Scientist: The target is a Halobacterial output domain-containing protein from Halobaculum, possibly just one domain of it, and the binder is a nanobody, numbered sequentially along its chain.

Target: MPPEIVHEIVTTIADRNGVQPDQLEPPLAAVVDPDALTTVLRDTSGYVTFEYNGYIVTVGDDGTVTVE

Starting design: EVQLVESGGGLVQPGGSLRLSCAASGFTVSSYNMAWFRQAPGKEREGVSGIISSSGIMYYADSVKGRFTISSDNAKNTVYLQMNSLRPEDTAVYYCARSVSKSTRFGDPSGYDYWGKGTLVTVSS

Predicted complex (target, then binder):
């Protein structure tokens, strides 16, 4: 997976929670396998959703990250 | 013995809805990567949606965005695919599949070790 997607998820949620990225608990990798995210994005026309820190995260095949 | 039995297919008008069920036996669905694939005549089998319910992770193909919802009922050991706003291009045999690996790509049929026999969905006016 491009590191930018992981970085975008973590920085967006950290900003909303008013913390630094390294202060988010649990770490993103404890919630979702980063390689699985990469696999979904590489060879399909689809998207994945999961919950992290109370937000619904959507990652699309074009690299778009949505946090709701 | 591992078995997957799909049901709920049928003939429906465009804009209609169907709910597919995949009743599993021989294993617990919540511990596995479970997916729906479909295959239309003359086309390759394609991934539609997937779920790893123990992790709360769901996948959807862009072609079904906003129209299909995957879910599971772990007490009934059953995975569902709610299909709304159906279109003629959704016409296909729908298959339920299981992978032992939670890292298996949802859209890659080669990563799935057990398959149901399929249920036919026809969307036609």
């Amino acid at each position: 997976m491009p590191p930018e997607i992981v970085h975008e998820i973590v920085t967006t949620i950290a900003d909303r929670n008013g913390v630094q990225p390294d202060q988010l608990e649990p770490p993103l990798a404890a919630v979702v396998d980063p390689d699985a995210l990469t696999t979904v994005l590489r060879d399909t026309s689809g998207y994945v959703t999961f919950e992290y820190n109370g937000y619904i995260v959507t990652v699309g095949d074009d690299g778009t990250v949505t946090v709701e | 013995e591992v078995q997957l039995v799909e049901s709920g297919g049928g003939l429906v008008q465009p804009g209609g809805s169907l709910r597919l069920s995949c009743a599993a036996s021989g294993f617990t669905v919540s511990s596995y990567n479970m997916a729906w694939f479909r295959q239309a005549p003359g086309k390759e089998r394609e991934g539609v949606s997937g779920i790893i319910s123990s992790s709360g992770i769901m996948y959807y193909a862009d072609s079904v965005k906003g129209r299909f919802t995957i879910s599971s009922d772990n007490a009934k050991n059953t995975v569902y695919l709610q299909m709304n706003s159906l279109r003629p291009e959704d016409t296909a045999v729908y298959y339920c599949a299981r992978s032992v690996s939670k890292s298996t790509r949802f859209g890659d049929p080669s990563g799935y070790d057990y398959w149901g026999k399929g249920t036919l969905v026809t969307v036609s006016s």

How does it sit?

Colleague: Every structure and outcome here is computed, and none is measured. The nanobody lies along a target strand, with its Met58, Tyr60 and Asp62 making backbone hydrogen bonds to the target's Thr49, Tyr47 and Ser45, respectively. Its Tyr60 and Lys65 also rest against Tyr47. From CDR3, Arg105 and Phe106 reach Thr39 and Val40 on a target helix.

Scientist: Each step edits the reference, meaning the best design so far. Is this binder improved by Ile57Tyr with Ser103His?

Colleague: It appears not; predicted binding worsens sharply. Ile57, in CDR2, only grazes the target's Val32, Val48 and Thr49, and Ser103, in CDR3, has no steady contact. Both replacements are bulkier, but the variant has no reliable pose, so crowding is only a guess.

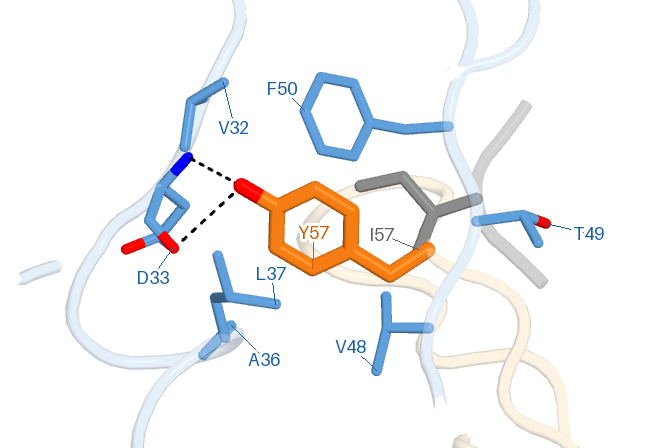
Ile57Tyr near target Val32, Val48 and Thr49, with the old side chain gray, the new one orange and target residues blue. These views use one predicted model apiece and draw its polar contacts as dashes; some don't hold up in repeat predictions, and the text doesn't count them.

Scientist: Is Met58Ala with Phe106Tyr a gain-of-affinity pair?

Colleague: No, it reduces predicted affinity, and the pose becomes uncertain. Met58 bonds to the target's Thr49 through its backbone, which alanine could also do. Tyrosine adds a polar hydroxyl to the ring lying on the target's nonpolar Val40. Either edit could be responsible.

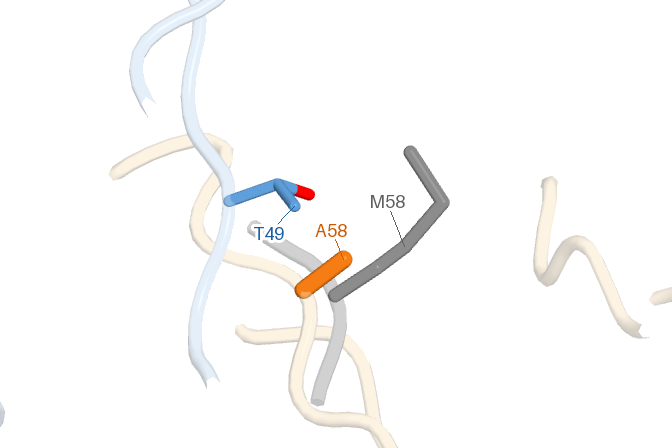
Met58Ala beside target Thr49.

Scientist: Tell me whether Ile57Trp with Arg105Asp affects binding.

Colleague: It seems to: modelled binding weakens. Arg105 lies against the target's Thr39 and hydrogen-bonds to the backbone of Asp43. Aspartate would bring negative charge near that acidic residue, while tryptophan greatly enlarges position 57. No dependable pose emerges to test either idea.

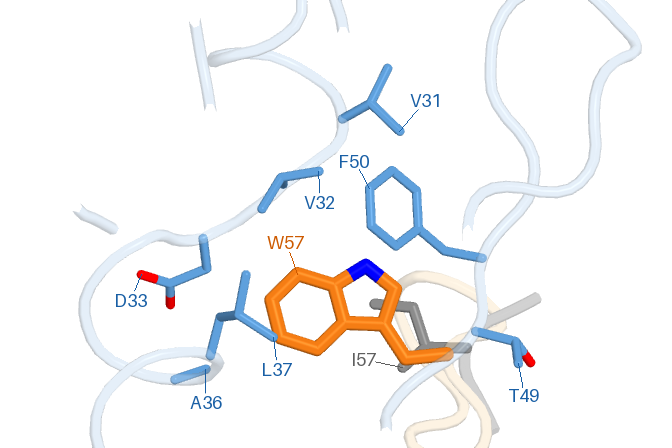
Ile57Trp near target Val32, Leu37, Thr49 and Phe50.

Scientist: What's the binding verdict on Tyr59His with Arg105Pro?

Colleague: Unfavorable: weaker predicted binding, with no settled pose. Tyr59, in CDR2, leans on the target's Thr44 and Gly46, and histidine offers a smaller, more polar ring. Proline removes the long side chain at 105 and constrains the backbone. I can't separate their effects.

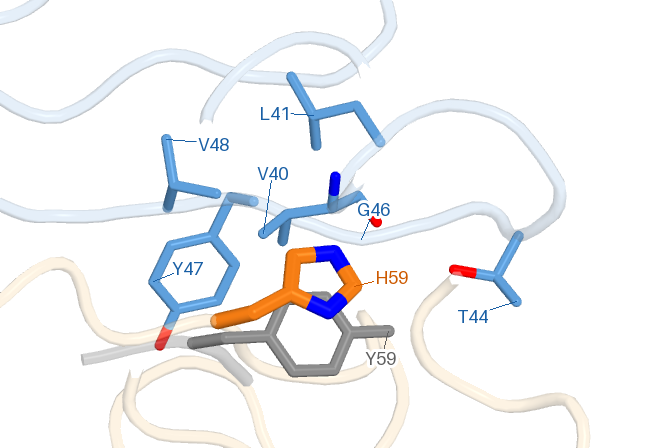
Tyr59His near target Val40, Thr44 and Gly46.

Scientist: Is the binder improved by Met58Thr with Tyr59Leu?

Colleague: It appears not; computed binding worsens. Both edits fall in the stretch that pairs with the target strand. Threonine generally suits strands, but leucine gives up the flat ring against the target's Thr44 and Gly46. That may matter, though the new placement is too uncertain to tell.

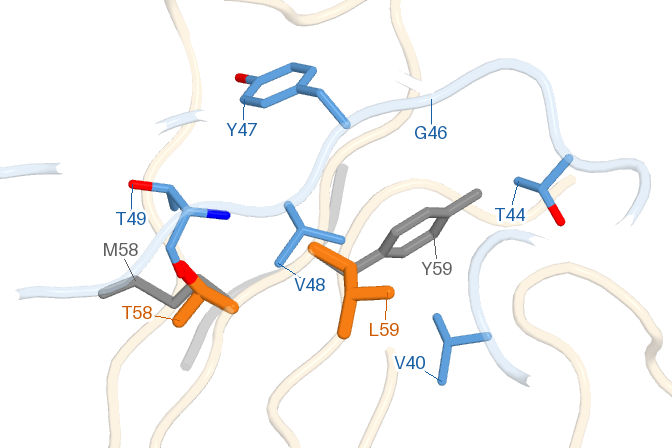
Met58Thr and Tyr59Leu near target Thr44, Gly46 and Thr49.

Scientist: Do Ile57Leu and Tyr59Arg gain affinity?

Colleague: No, predicted affinity drops steeply, and no convincing pose remains. Leucine merely reshapes a lightly touching hydrophobic side chain, whereas arginine swaps the ring by the target's Thr44 and Gly46 for a flexible, charged group. I suspect the arginine, but this step doesn't isolate it.

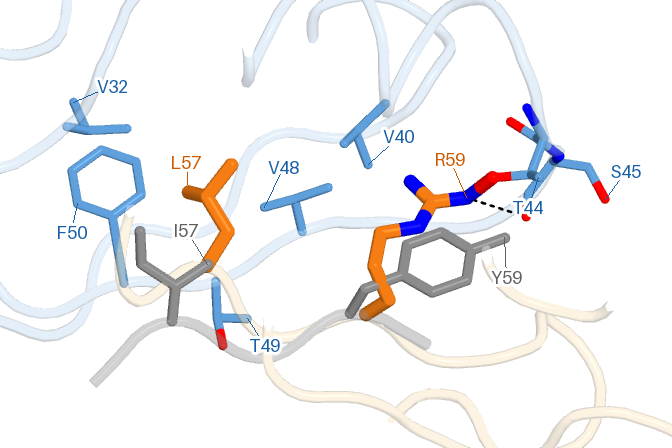
Ile57Leu and Tyr59Arg near target Val32, Val40, Thr44 and Val48.

Scientist: Tell me whether Tyr59Leu with Arg105Tyr affects binding.

Colleague: It seems to: predicted binding weakens, again without a trustworthy pose. The edits remove the ring at 59 and the arginine that bonds to the target's Asp43 backbone. Leucine at 59 now appears in two weaker variants, which suggests a poor fit without proving it.

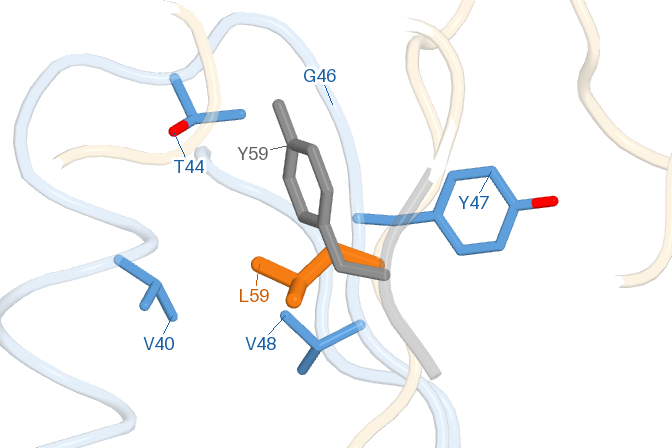
Tyr59Leu near target Val40, Thr44 and Gly46.

Scientist: What's the verdict on Ser103Gly with Phe106Pro?

Colleague: Indifferent: no real change in the prediction. Glycine, like serine, finds no steady contact, and proline still touches the target's Val40, so the large ring at 106 seems dispensable. The binder's Ile52 now reaches Val40 too, and its Tyr59 gains a hydrogen bond to the target's Ser45 backbone while Asp62 loses one. The starting design remains the reference.

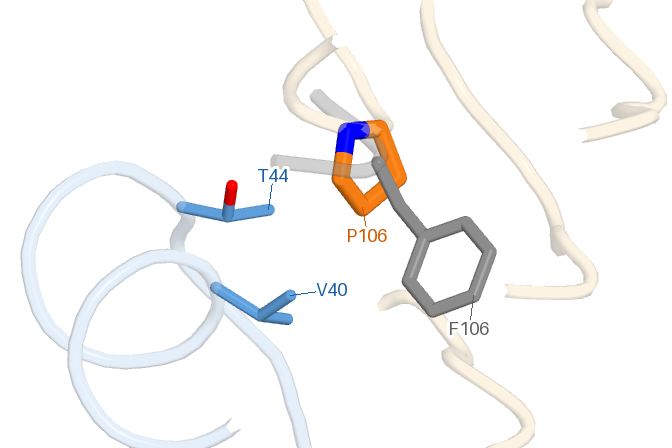
Phe106Pro near target Val40 and Thr44.

Scientist: Is the binder improved by Ile57Tyr with Gly107Gln?

Colleague: It appears not; modelled binding is far worse, and the pose is unresolved. Gly107 has no steady target contact, though replacing it could restrict CDR3. All three variants with a large aromatic at 57 fare worse, so I infer limited room by the target's Val32 and Val48, although each carries a second edit.

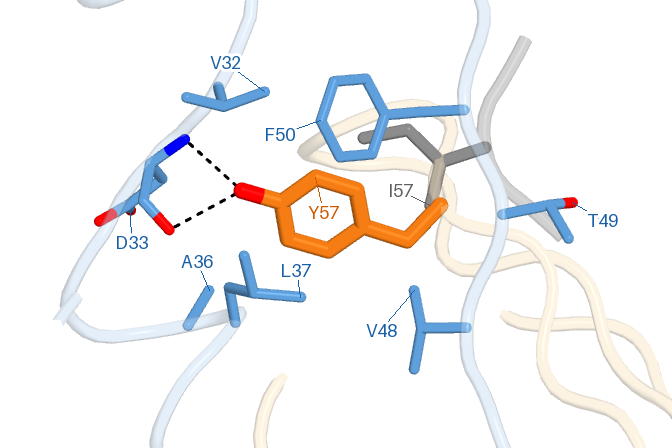
Ile57Tyr near target Val32, Leu37, Val48 and Phe50.

Scientist: Is Ser103Tyr with Phe106Ala a gain-of-affinity pair?

Colleague: Yes, predicted affinity improves. Where serine has no steady partner, Tyr103 hydrogen-bonds to the target's Asp33 and lies against Asp35 and Ala36. Ala106 keeps the contact with the target's Val40 and adds a backbone hydrogen bond to it, and the binder's Ile52 also meets Val40. Perhaps the smaller residue lets CDR3 approach the helix while tyrosine extends its reach. Both edits enter the reference.

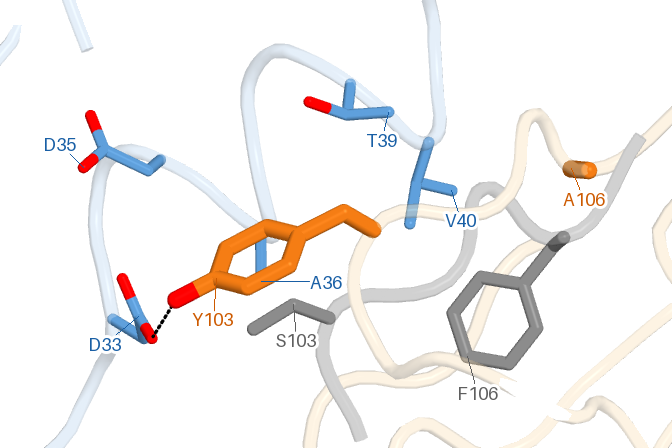
Ser103Tyr and Phe106Ala near target Asp33, Asp35, Ala36 and Val40.

Scientist: Tell me whether Tyr103Ala with Arg105Tyr affects binding.

Colleague: It seems to: computed binding weakens greatly. Alanine loses all of Tyr103's contacts. In this reference, Arg105 forms a salt bridge with the target's Asp43, despite lying near the like-charged Arg42. Tyrosine touches the target's Thr39 and Asp43 but cannot pair charges. The binder also loses Ala106's backbone bond and Tyr59's contact with target Leu41, so the loosening spreads beyond the edits.

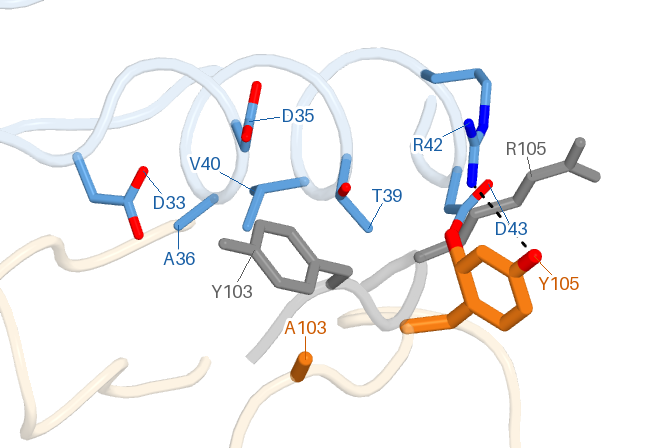
Tyr103Ala and Arg105Tyr near target Asp33, Ala36, Thr39 and Asp43.

Scientist: What's the verdict on Tyr59His with Arg105Ile?

Colleague: Indifferent: predicted binding is about the same. Histidine keeps the target's Val40, trading Leu41 and Gly46 for Thr44. Isoleucine gives up the salt bridge, escapes the target's Arg42 and settles on Ala36 and Thr39. The binder's Gly107 gains a hydrogen bond to target Asp43, though its Asp108 nears that like charge, and Asp62 and Tyr103 lose their hydrogen bonds. The changes may offset one another, and neither edit is kept.

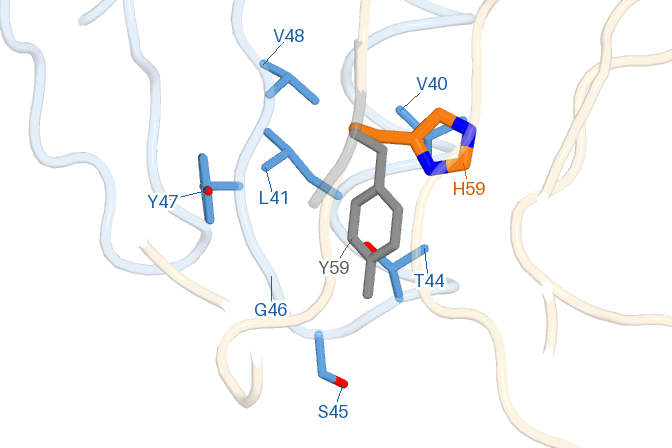
Tyr59His near target Val40, Leu41, Thr44 and Gly46.

Scientist: Is the binder improved by Tyr103Leu with Thr104Glu?

Colleague: It appears not; predicted binding worsens markedly. Leucine only brushes the target's Thr39, losing the contacts with Asp33, Asp35 and Ala36. Thr104 skims the target's Thr39 and Val40, while glutamate skims Thr39 and the acidic Asp43. Ala106's backbone bond and Tyr59's contact with Leu41 disappear again. Both steps that remove Tyr103 share these losses, suggesting that it helps seat the loop.

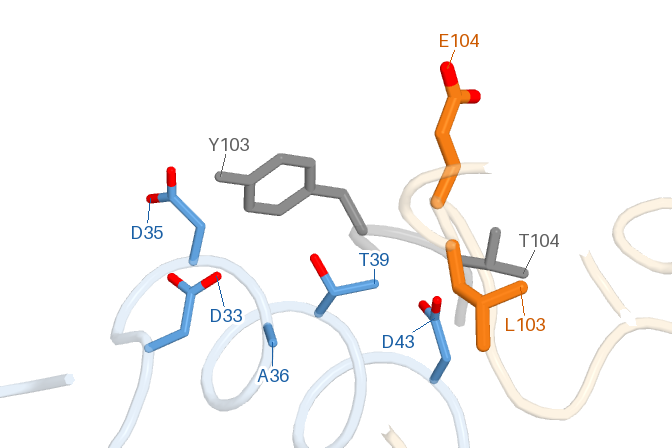
Tyr103Leu and Thr104Glu near target Asp33, Ala36, Thr39 and Asp43.

Scientist: Do Ser55Glu and Ile57Leu gain affinity?

Colleague: Yes, predicted affinity improves greatly. In CDR2, Glu55 keeps serine's hydrogen bond to the target's Asp33 backbone and rests on Asp33 instead of Val32, despite their like charges. Ile57 in this reference touches the target's Val32, Leu37, Val48 and Phe50, and leucine keeps all but Val48. That hydrophobic patch suits leucine, but the contacts don't explain so large a gain or show which edit supplies it. Both join the reference.

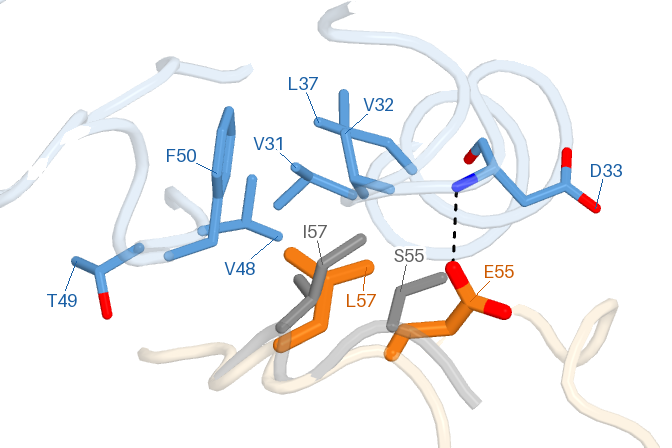
Ser55Glu and Ile57Leu near target Val32, Asp33, Leu37 and Phe50.

Scientist: Tell me whether Leu57Ala with Tyr59Phe affects binding.

Colleague: It doesn't appear to in the model. Phenylalanine matches tyrosine's contacts with the target's Val40, Leu41, Thr44, Gly46 and Val48, so the hydroxyl looks unnecessary. Alanine only grazes the target's Leu37, Thr49 and Phe50, but the binder's Glu55 now reaches Leu37, perhaps compensating. The reference stays as it is.

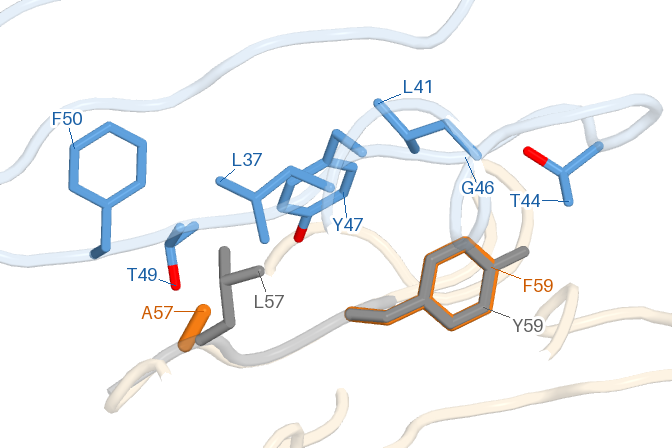
Leu57Ala and Tyr59Phe near target Leu37, Leu41, Gly46 and Phe50.

Scientist: What's the verdict on Ile52Glu with Gly56Leu?

Colleague: Unfavorable: much weaker predicted binding. Ile52 lies on the target's Val40, and glutamate, a poor match for that nonpolar surface, finds no steady contact. Leucine at 56 skims the target's Thr49 and Phe50 just as glycine does. Glu55 no longer rests on target Asp33, nor Leu57 on Leu37, so either edit may disturb CDR2.

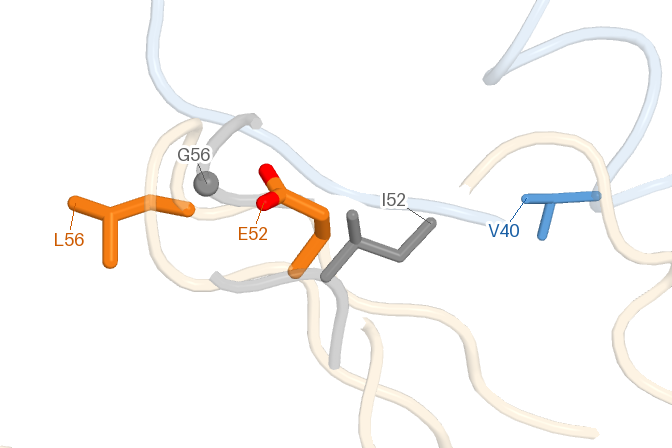
Ile52Glu and Gly56Leu, shown with target Val40.

Scientist: Which design is best overall?

Colleague: The one carrying Ser55Glu, Ile57Leu, Ser103Tyr and Phe106Ala. It is predicted to bind far better than the start, with a confidently modelled interface that also includes a salt bridge from its Lys102 to the target's Asp33.

Final design: EVQLVESGGGLVQPGGSLRLSCAASGFTVSSYNMAWFRQAPGKEREGVSGIISSEGLMYYADSVKGRFTISSDNAKNTVYLQMNSLRPEDTAVYYCARSVSKYTRAGDPSGYDYWGKGTLVTVSS

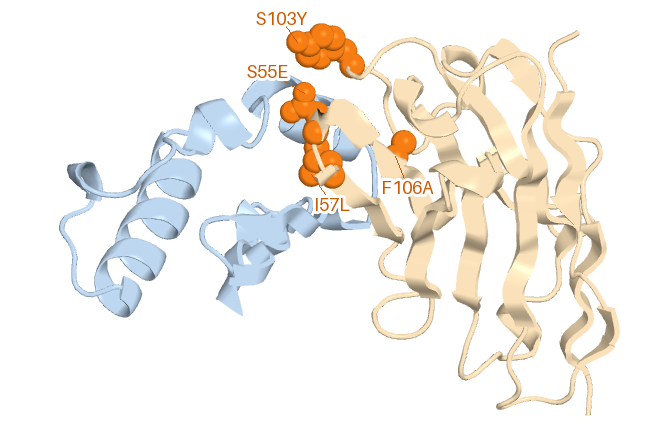
The whole final complex, with the target pale blue, the binder pale orange and side chains that differ from the start as orange spheres.

Scientist: So what does this target want from a binder?

Colleague: The predictions favor backbone pairing from binder positions 58, 60 and 62 along the target's Ser45 to Thr49, with hydrophobic packing beside it. That means isoleucine at 52 against target Val40, a modest aliphatic residue at 57 by Leu37 and Phe50, and a ring at 59, where tyrosine and phenylalanine both serve and histidine passes in one pairing.

They also favor surrounding the target's Asp33 with the binder's Glu55, Lys102 and Tyr103, and a small residue at 106 whose backbone can reach target Val40. Arginine at 105 pairs with the target's Asp43, though isoleucine is tolerated in one variant.

They disfavor large aromatics at 57, leucine or arginine at 59, replacing Tyr103, and acidic residues at 52, 104 or 105. Every step pairs two edits, so each of these single-position preferences remains an inference.